# Designing an antibody Fv against a YafQ family toxin

A phenylalanine sits among leucines and valines at a mostly helical site on the target, a YafQ family toxin from a Prevotellaceae type II toxin-antitoxin system. All structures and binding outcomes here are computed predictions, not laboratory measurements.

Target sequence: MELKVTTQFKKDLKRYKHHVNLMNSLEIVLCRLQEEGEVAPEYLPHPLRGDYKDCMECHVMDDFLLIWFDKSEPVIKLLRLGSHAELFGKGKKK

Starting Fv: VH: EVQLVESGGGLVQPDGSLRLSCAVSGYKITKTDPLNWIRQTPGKGLEWVASVILFDMKAYNPSVKGRITISRDGSKNTFYLQMNSLRAEDTAVYYCAKSSLPGRHRVLDVWGQGTLVTVSS VL: DIQLTQSPSSLSASVGDRVTITCRASKSIDPDLGEGINWYQQKPGRAPKLLIYASSRLLSGVPSRFSGSGSGTHFTLTISSLQPEDFATYYCQQLEYWRWTFGQGTKVEIK

Co-folded model of the target and the binder:
Amino acid sequence: MELKVTTQFKKDLKRYKHHVNLMNSLEIVLCRLQEEGEVAPEYLPHPLRGDYKDCMECHVMDDFLLIWFDKSEPVIKLLRLGSHAELFGKGKKK
Amino acid sequence: EVQLVESGGGLVQPDGSLRLSCAVSGYKITKTDPLNWIRQTPGKGLEWVASVILFDMKAYNPSVKGRITISRDGSKNTFYLQMNSLRAEDTAVYYCAKSSLPGRHRVLDVWGQGTLVTVSS
Amino acid sequence: DIQLTQSPSSLSASVGDRVTITCRASKSIDPDLGEGINWYQQKPGRAPKLLIYASSRLLSGVPSRFSGSGSGTHFTLTISSLQPEDFATYYCQQLEYWRWTFGQGTKVEIK
Repeated sequence: MELKVTTQFKKDLKRYKHHVNLMNSLEIVLCRLQEEGEVAPEYLPHPLRGDYKDCMECHVMDDFLLIWFDKSEPVIKLLRLGSHAELFGKGKKK
Repeated sequence: EVQLVESGGGLVQPDGSLRLSCAVSGYKITKTDPLNWIRQTPGKGLEWVASVILFDMKAYNPSVKGRITISRDGSKNTFYLQMNSLRAEDTAVYYCAKSSLPGRHRVLDVWGQGTLVTVSS
Repeated sequence: DIQLTQSPSSLSASVGDRVTITCRASKSIDPDLGEGINWYQQKPGRAPKLLIYASSRLLSGVPSRFSGSGSGTHFTLTISSLQPEDFATYYCQQLEYWRWTFGQGTKVEIK
């Protein structure tokens, strides 16, 4: 799979580039996503609904989420990286 | 087996420029592969110079910021260090280094043999 | 900006000795942020060789006489029984954010 990124994903990365544990876990997740087209079960991958229809999410660590669009094989588009509150607001999941 | 080979070192005049290469073998580099340049001055210890990170994010030691540019060329499986406005204190052996451990990209277990840069007075 | 200070700068020891090298950080190293101290061995004319990562984890293939410990601002590398091949310079290194810092080195020489 080829990984592509949005402008917003680059901004999300830049915000968290100093969070070493998050960046380490993200590298593991992205490596497998590129090689296998999926993330390991321990990252709890699942599809999203609503505004993120046809997107997947996983828990990179703690409450940090990765959101990607995978309906464009052989391309996976990385959309967002952030905390649940940051990406969906208080208590709502999209 | 992943191997790194530096090249492009040599003698250069003050204020000169030099481009170092780090050729990667045994593995095809991607936009998610970080690489680091570390230098060692004669009689001194190790000093981090620059890193290229996920999706071409870059980090530089403040002592070299503005004079040094790191880059990646996936088609040649090579990383570069462009060095401009060179000074005597830039004289060092330059190493490229990386991790072979997934998710531990800051654990430098793979090193090249180094290339010497000498800035003459 | 974190600075690492190693002590001693050099030492002389005999084969079989227990050797301890100290690395002190100017700021506390927080493992909850994924921070830690790495230890490298370097012989003349060669690239550094990683021994210990994450302060205490031994790299595969490194002899068990090497160990690392410490927390906060104080970290140690210990060689429990010095061998002839252990005469080298040792560096500690930390990663805080995208800033890499090395200690100044500790030279271990034969007595």

Binder residues carry H: for the heavy chain or L: for the light chain, and target residues have no prefix. Numbering is sequential along each chain. Each step mutates the working design, the best so far.

## Step 1: H:T32S and L:Y97L

Problem. What happens with H:T32S in CDR-H1 and L:Y97L in CDR-L3?

Solution. The variant is predicted to bind far more weakly and is dropped. H:T32 lightly brushes L3 and Q34, as L:Y97 does H18 and V20. With both side chains smaller, no reliable complex emerges, a loss these faint contacts do not explain.

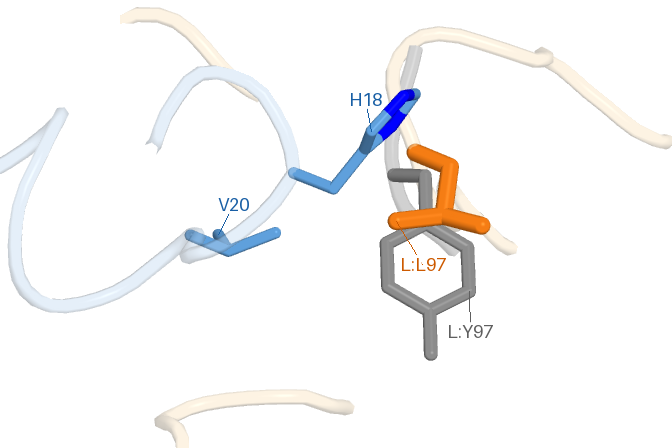
L:Y97L overlaid on the earlier pose near H18 and V20, with the old side chain gray, the new orange and target residues blue. Dashes in these pictures mark polar contacts in a single prediction; the text counts only contacts that most of the models share.

## Step 2: L:L33F and L:G34F

Problem. How do L:L33F and L:G34F, neighbours in CDR-L1, fare?

Solution. The predicted effect is negative, so neither stays. The original residues only graze V20 and N21, and the variant cannot be placed with confidence. Two rings may crowd this edge, or the loop may miss glycine's flexibility.

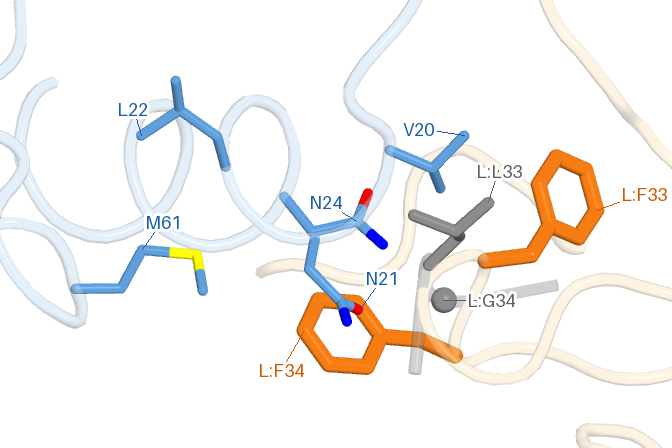
L:L33F and L:G34F overlaid on the earlier pose near V20, N21 and N24.

## Step 3: H:P34A and H:F55N

Problem. What follows from H:P34A in CDR-H1 and H:F55N in CDR-H2?

Solution. The pair is predicted to diminish binding sharply and is discarded. H:P34 skims E27, while H:F55 nestles among L3, V5, F9, L30 and L78. The variant has no dependable pose. Small, polar asparagine probably suits that hydrophobic pocket poorly, though losing proline may also matter.

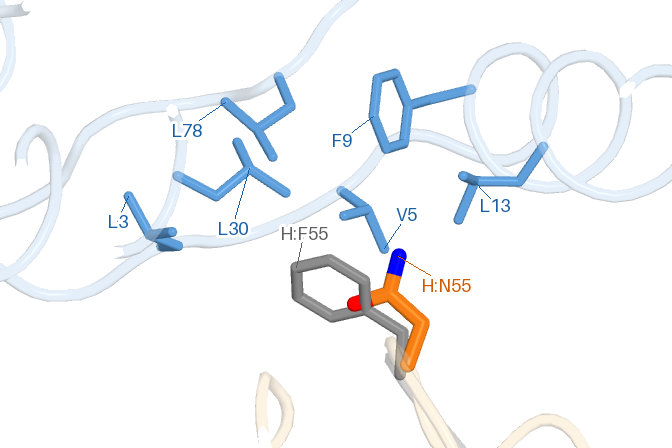
H:F55N overlaid on the earlier pose among L3, V5, F9, L30 and L78.

## Step 4: L:G34L and L:Y97F

Problem. Do L:G34L in CDR-L1 and L:Y97F in CDR-L3 help or hurt?

Solution. By the model, this variant is less likely to bind, and the working design stands. L:G34 lies at the margin by V20 and N21, and L:Y97 by H18 and V20. Adding bulk at one and removing a hydroxyl at the other leaves the pose uncertain and the cause unresolved.

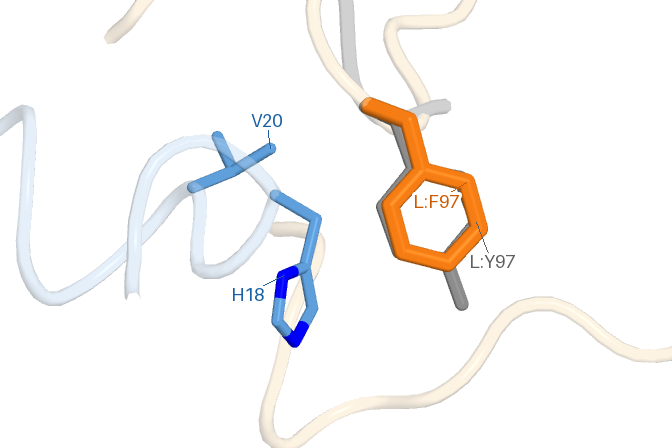
L:Y97F beside H18 and V20.

## Step 5: H:L54E and H:M57H

Problem. What if CDR-H2 takes H:L54E and H:M57H?

Solution. It is predicted to bind far worse, and both are set aside. H:L54 originally grazes L13 and L26, and H:M57 rests against L13. No trustworthy pose remains, but placing a carboxylate beside leucines is a plausible cost.

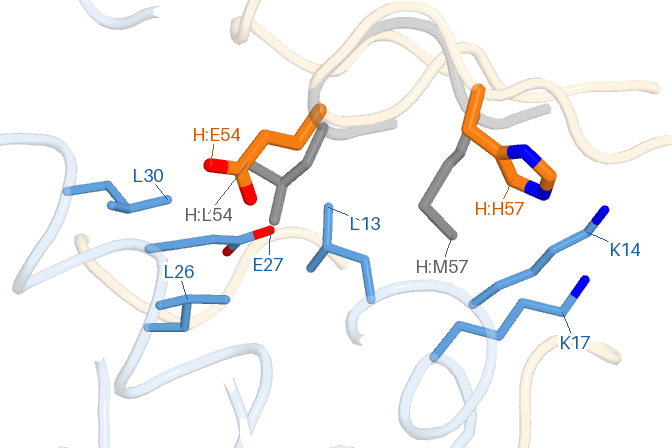
H:L54E and H:M57H overlaid on the earlier pose near L13, K17, L26 and E27.

## Step 6: H:F55W and L:Y97T

Problem. How does H:F55W in CDR-H2 do alongside L:Y97T in CDR-L3?

Solution. The predicted effect is strongly negative, and the pair is dropped. Tryptophan is still aromatic but may be too large for the pocket around F9, while threonine removes the ring near H18 and V20. Without a reliable pose, the blame cannot be divided.

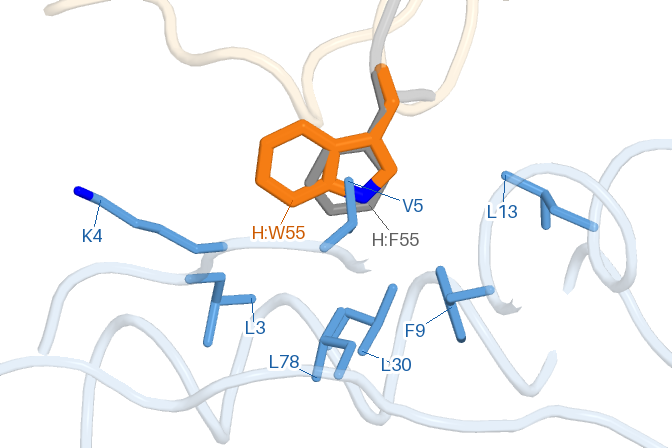
H:F55W among L3, V5, F9, L13, L30 and L78.

## Step 7: H:M57E and L:Y97K

Problem. What comes of H:M57E in CDR-H2 with L:Y97K in CDR-L3?

Solution. The variant is predicted to bind more tightly and becomes the working design. H:E57 keeps methionine's contact with L13, lies along K14 and K17, and forms a salt bridge with K17. L:K97 settles against H18 with a backbone hydrogen bond, where tyrosine only brushed it.

Elsewhere, H:F55 reaches L13, backbone hydrogen bonds join H:K58 to K17 and H:G103 to E27, and L:W98 stops packing against K17. An acid plausibly suits this lysine-rich stretch, but either mutation could supply the gain.

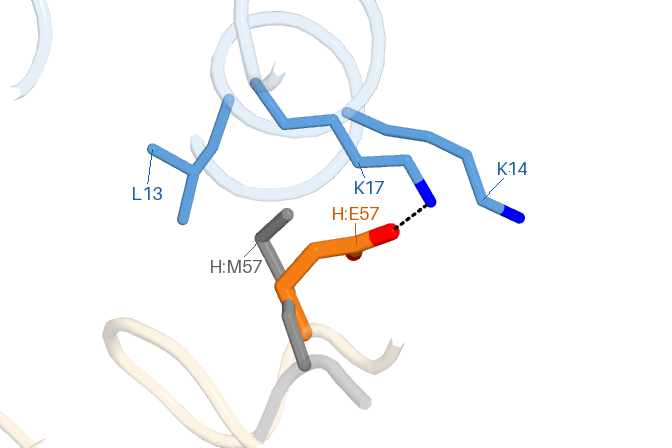
H:M57E beside L13, K14 and K17.

## Step 8: H:F55L and H:G103Y

Problem. What do H:F55L in CDR-H2 and H:G103Y in CDR-H3 do?

Solution. Binding becomes far less likely, by the model, so neither is kept. The mutations replace the ring in the F9 pocket and the glycine whose backbone bonds to E27, and no convincing complex forms. Leucine may underfill the pocket, or tyrosine may distort its loop.

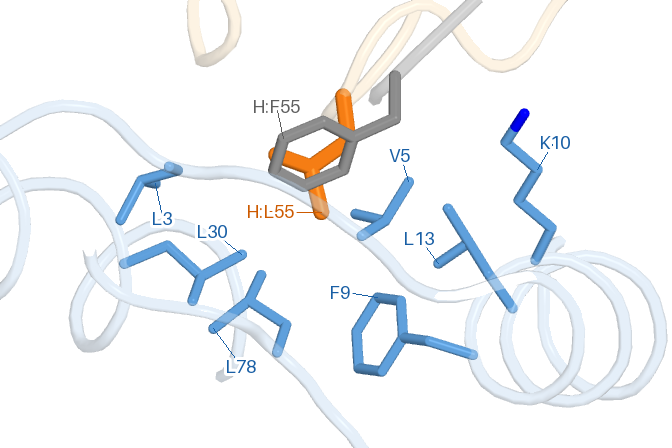
H:F55L among L3, V5, F9, L13, L30 and L78.

## Step 9: H:L54A and H:R106K

Problem. Where do H:L54A in CDR-H2 and H:R106K in CDR-H3 lead?

Solution. The design is predicted to bind more weakly and is set aside. H:L54 by now lies against L13, L26 and E27, whereas alanine scarcely reaches L13. H:K106 keeps arginine's V20 contact, adds N24 and hydrogen-bonds to N21. The lost packing seems to outweigh these additions.

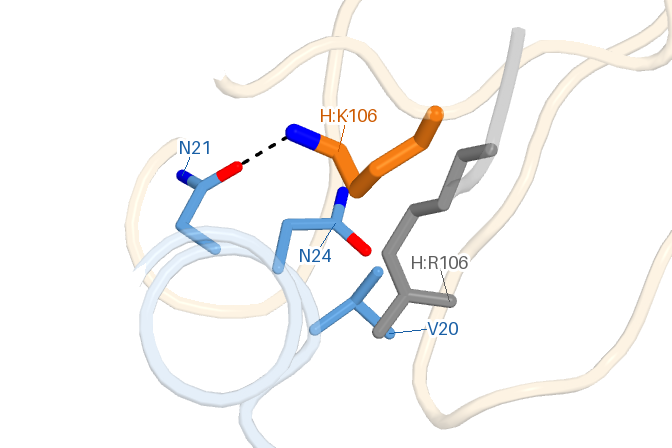
H:R106K near V20, N21 and N24, with the old binder overlaid on the new pose.

## Step 10: H:T30I and H:F55N

Problem. What results from H:T30I in CDR-H1 plus H:F55N in CDR-H2?

Solution. Much weaker binding is predicted, and the working design stays. H:T30 rests on Q34 and H:F55 fills the hydrophobic pocket, but their replacements yield no credible pose. The echo of step 3 casts suspicion on asparagine without isolating it.

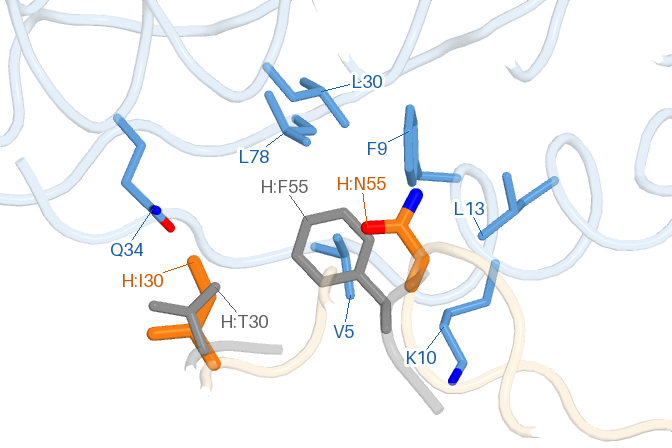
H:F55N and H:T30I overlaid on the earlier pose near V5, F9, L30 and Q34.

## Step 11: H:A59E and L:W98M

Problem. How does the design respond to H:A59E in CDR-H2 and L:W98M in CDR-L3?

Solution. The pair is predicted to boost binding greatly and is carried forward. Alanine has no lasting contact, but H:E59 forms a salt bridge with K17 and both touches and hydrogen-bonds to H18. L:M98 gives up tryptophan's bond to the K17 backbone, keeps H18, and reaches V20 and M23.

H:T30 also gains a hydrogen bond to Q34, while H:H105 loses its packing against E27. Charge pairing and a flexible nonpolar side chain may both contribute.

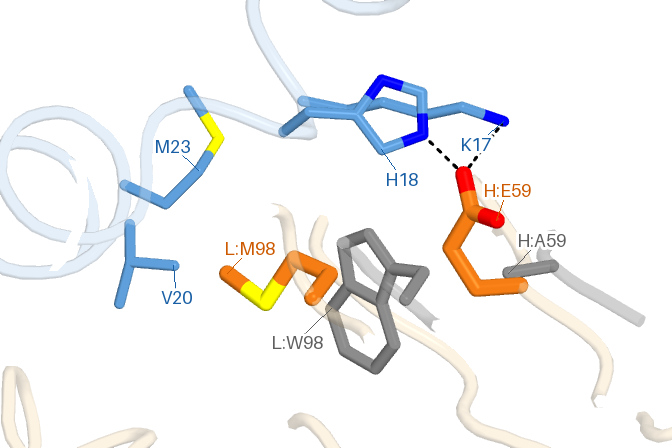
L:W98M and H:A59E beside K17, H18, V20 and M23.

## Step 12: H:T32V and L:L33N

Problem. What is the effect of H:T32V in CDR-H1 and L:L33N in CDR-L1?

Solution. The predicted effect is positive, and both join the working design. Valine meets L30 as threonine does, with a methyl replacing the hydroxyl, which may suit that nonpolar neighbour. L:N33 makes a backbone hydrogen bond to N21, which leucine only grazed. Neither earns the credit alone.

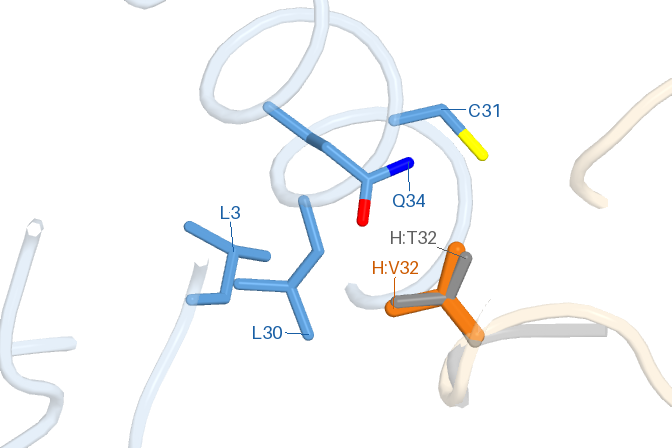
H:T32V near L3, L30, C31 and Q34.

## Step 13: H:V32Q and L:L95M

Problem. How do H:V32Q in CDR-H1 and L:L95M in CDR-L3 turn out?

Solution. The variant is predicted to bind far worse and is discarded. Glutamine loses valine's hold on L30 and merely skims L3 and Q34, while methionine loosens leucine's contact with V20. H:T30 lets go of Q34, and H:P34 of E27. New hydrogen bonds to N21 and N24 elsewhere apparently cannot compensate.

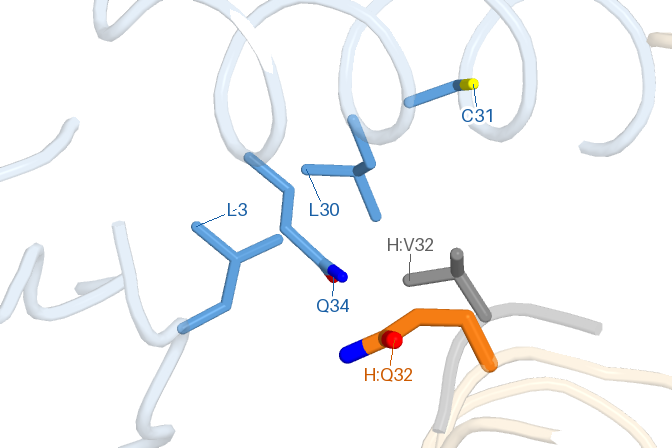
H:V32Q near L3, L30, C31 and Q34.

## Step 14: H:L54T and H:D56E

Problem. What happens with H:L54T and H:D56E, both in CDR-H2?

Solution. They are predicted to diminish binding severely, so neither stays. Threonine retains L13 but loses L26 and E27, and H:E56 lacks even aspartate's faint contact with K10. H:H105 also disengages from M23, N24 and E27. As in step 9, leucine's reach appears to matter.

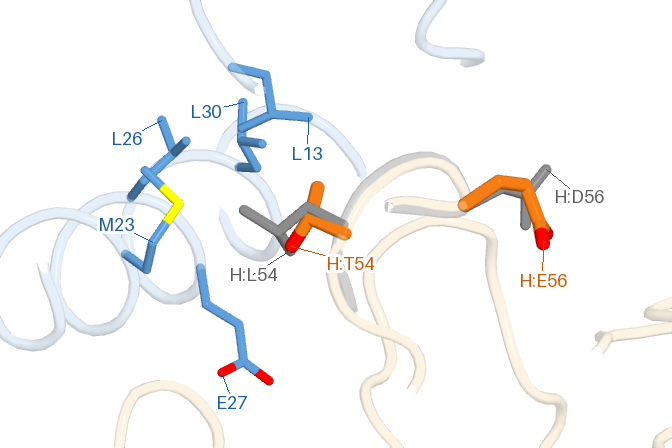
H:L54T and H:D56E with L13, M23, L26, E27 and L30.

## Step 15: H:E57M and H:P102L

Problem. What follows when the CDR-H2 reversion H:E57M accompanies H:P102L in CDR-H3?

Solution. Predicted binding is about the same, and the working design is retained. Methionine still touches L13 and K17 but loses K14 and the salt bridges to K10 and K17. H:L102 abandons proline's contacts with E27 and C31. New packing, of H:L101 against N24 and I28 and of H:L54 against L30, may offset the losses.

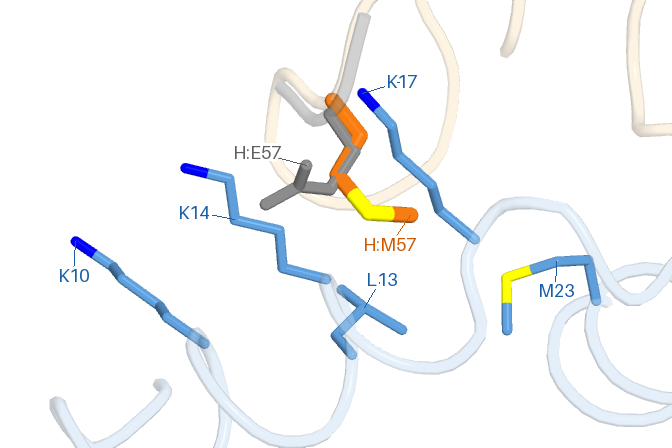
H:E57M beside K10, L13, K14 and K17.

## Step 16: H:P34H and H:R104G

Problem. What do H:P34H in CDR-H1 and H:R104G in CDR-H3 bring?

Solution. The variant is predicted to bind better and becomes the working design. Histidine touches E27 less than proline does, and glycine, like arginine, only brushes N24, along with I28. These contacts do not explain the gain.

The loops may instead resettle: H:L54 adds M23 and L30, and H:V32 shifts from L30 to C31, although H:F55 loses L30 and H:P102 loses E27.

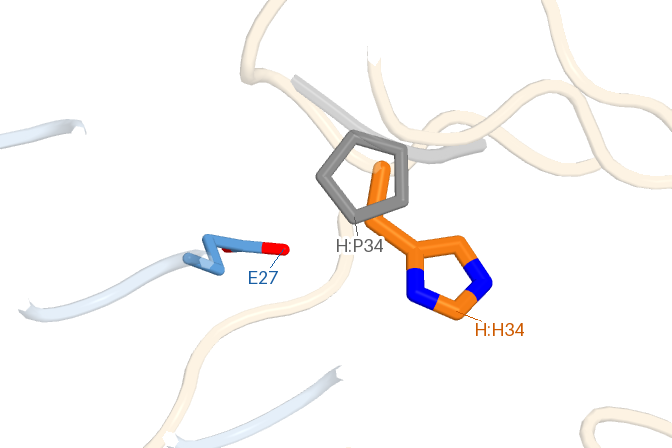
H:P34H beside E27.

## Step 17: H:E57M and H:E59A

Problem. What if H:E57M and H:E59A restore the starting CDR-H2?

Solution. The model makes this variant less likely to bind, so both glutamates stay. H:M57 touches L13 and K17, but the salt bridges to K10 and K17 vanish, as does H:E59's hydrogen bond to H18. Since step 15 tolerates H:E57M, H:E59 may matter more, though the backgrounds and partner mutations differ.

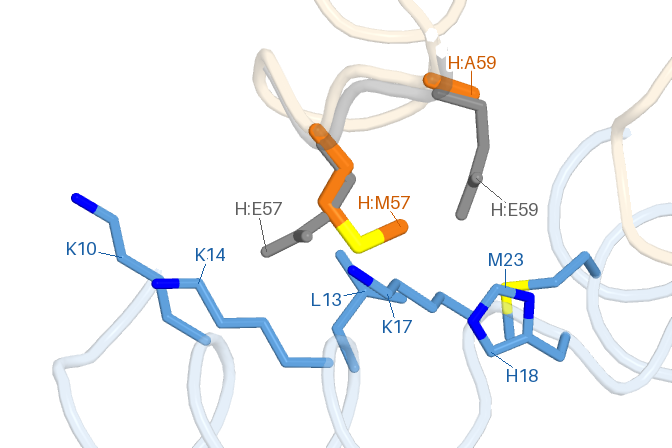
H:E57M and H:E59A near K10, L13, K14, K17 and H18.

## The resulting design

The best design comes from step 16 and is predicted to bind far more tightly than the start, with a confidently modelled interface. It carries H:T32V, H:P34H, H:M57E, H:A59E, H:R104G, L:L33N, L:Y97K and L:W98M.

Final Fv: VH: EVQLVESGGGLVQPDGSLRLSCAVSGYKITKVDHLNWIRQTPGKGLEWVASVILFDEKEYNPSVKGRITISRDGSKNTFYLQMNSLRAEDTAVYYCAKSSLPGGHRVLDVWGQGTLVTVSS VL: DIQLTQSPSSLSASVGDRVTITCRASKSIDPDNGEGINWYQQKPGRAPKLLIYASSRLLSGVPSRFSGSGSGTHFTLTISSLQPEDFATYYCQQLEKMRWTFGQGTKVEIK

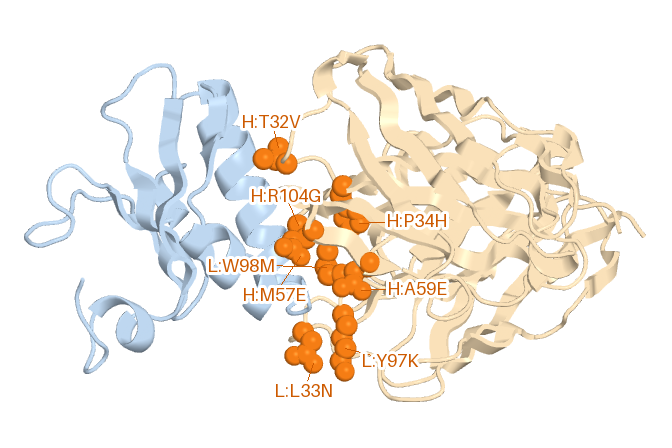
The whole final complex, with the target pale blue, the binder pale orange and side chains that differ from the start as orange spheres.

## What this target wants

The predictions favor a hydrophobic core built on CDR-H2: phenylalanine at H:55 against L3, V5, F9, L13 and L78, and leucine at H:54 spanning L13, M23, L26, E27 and L30. Beside it they favor acids, with H:E59 facing K17 and H18 and, less decisively, H:E57 facing K10 and K17.

At the rim, the favored design uses compact, nonpolar H:V32 by C31, flexible L:M98 on V20 and M23, and L:K97 against H18. Polar links join H:T30 to Q34, H:R106 to N24 and E27, and the CDR-L1 backbone to N21.

Because mutations come in pairs, single-position preferences remain inferences. Still, the predictions argue against replacing H:F55, even with leucine or tryptophan, against short or charged residues at H:54, against serine or glutamine at H:32, and against bulk at L:34.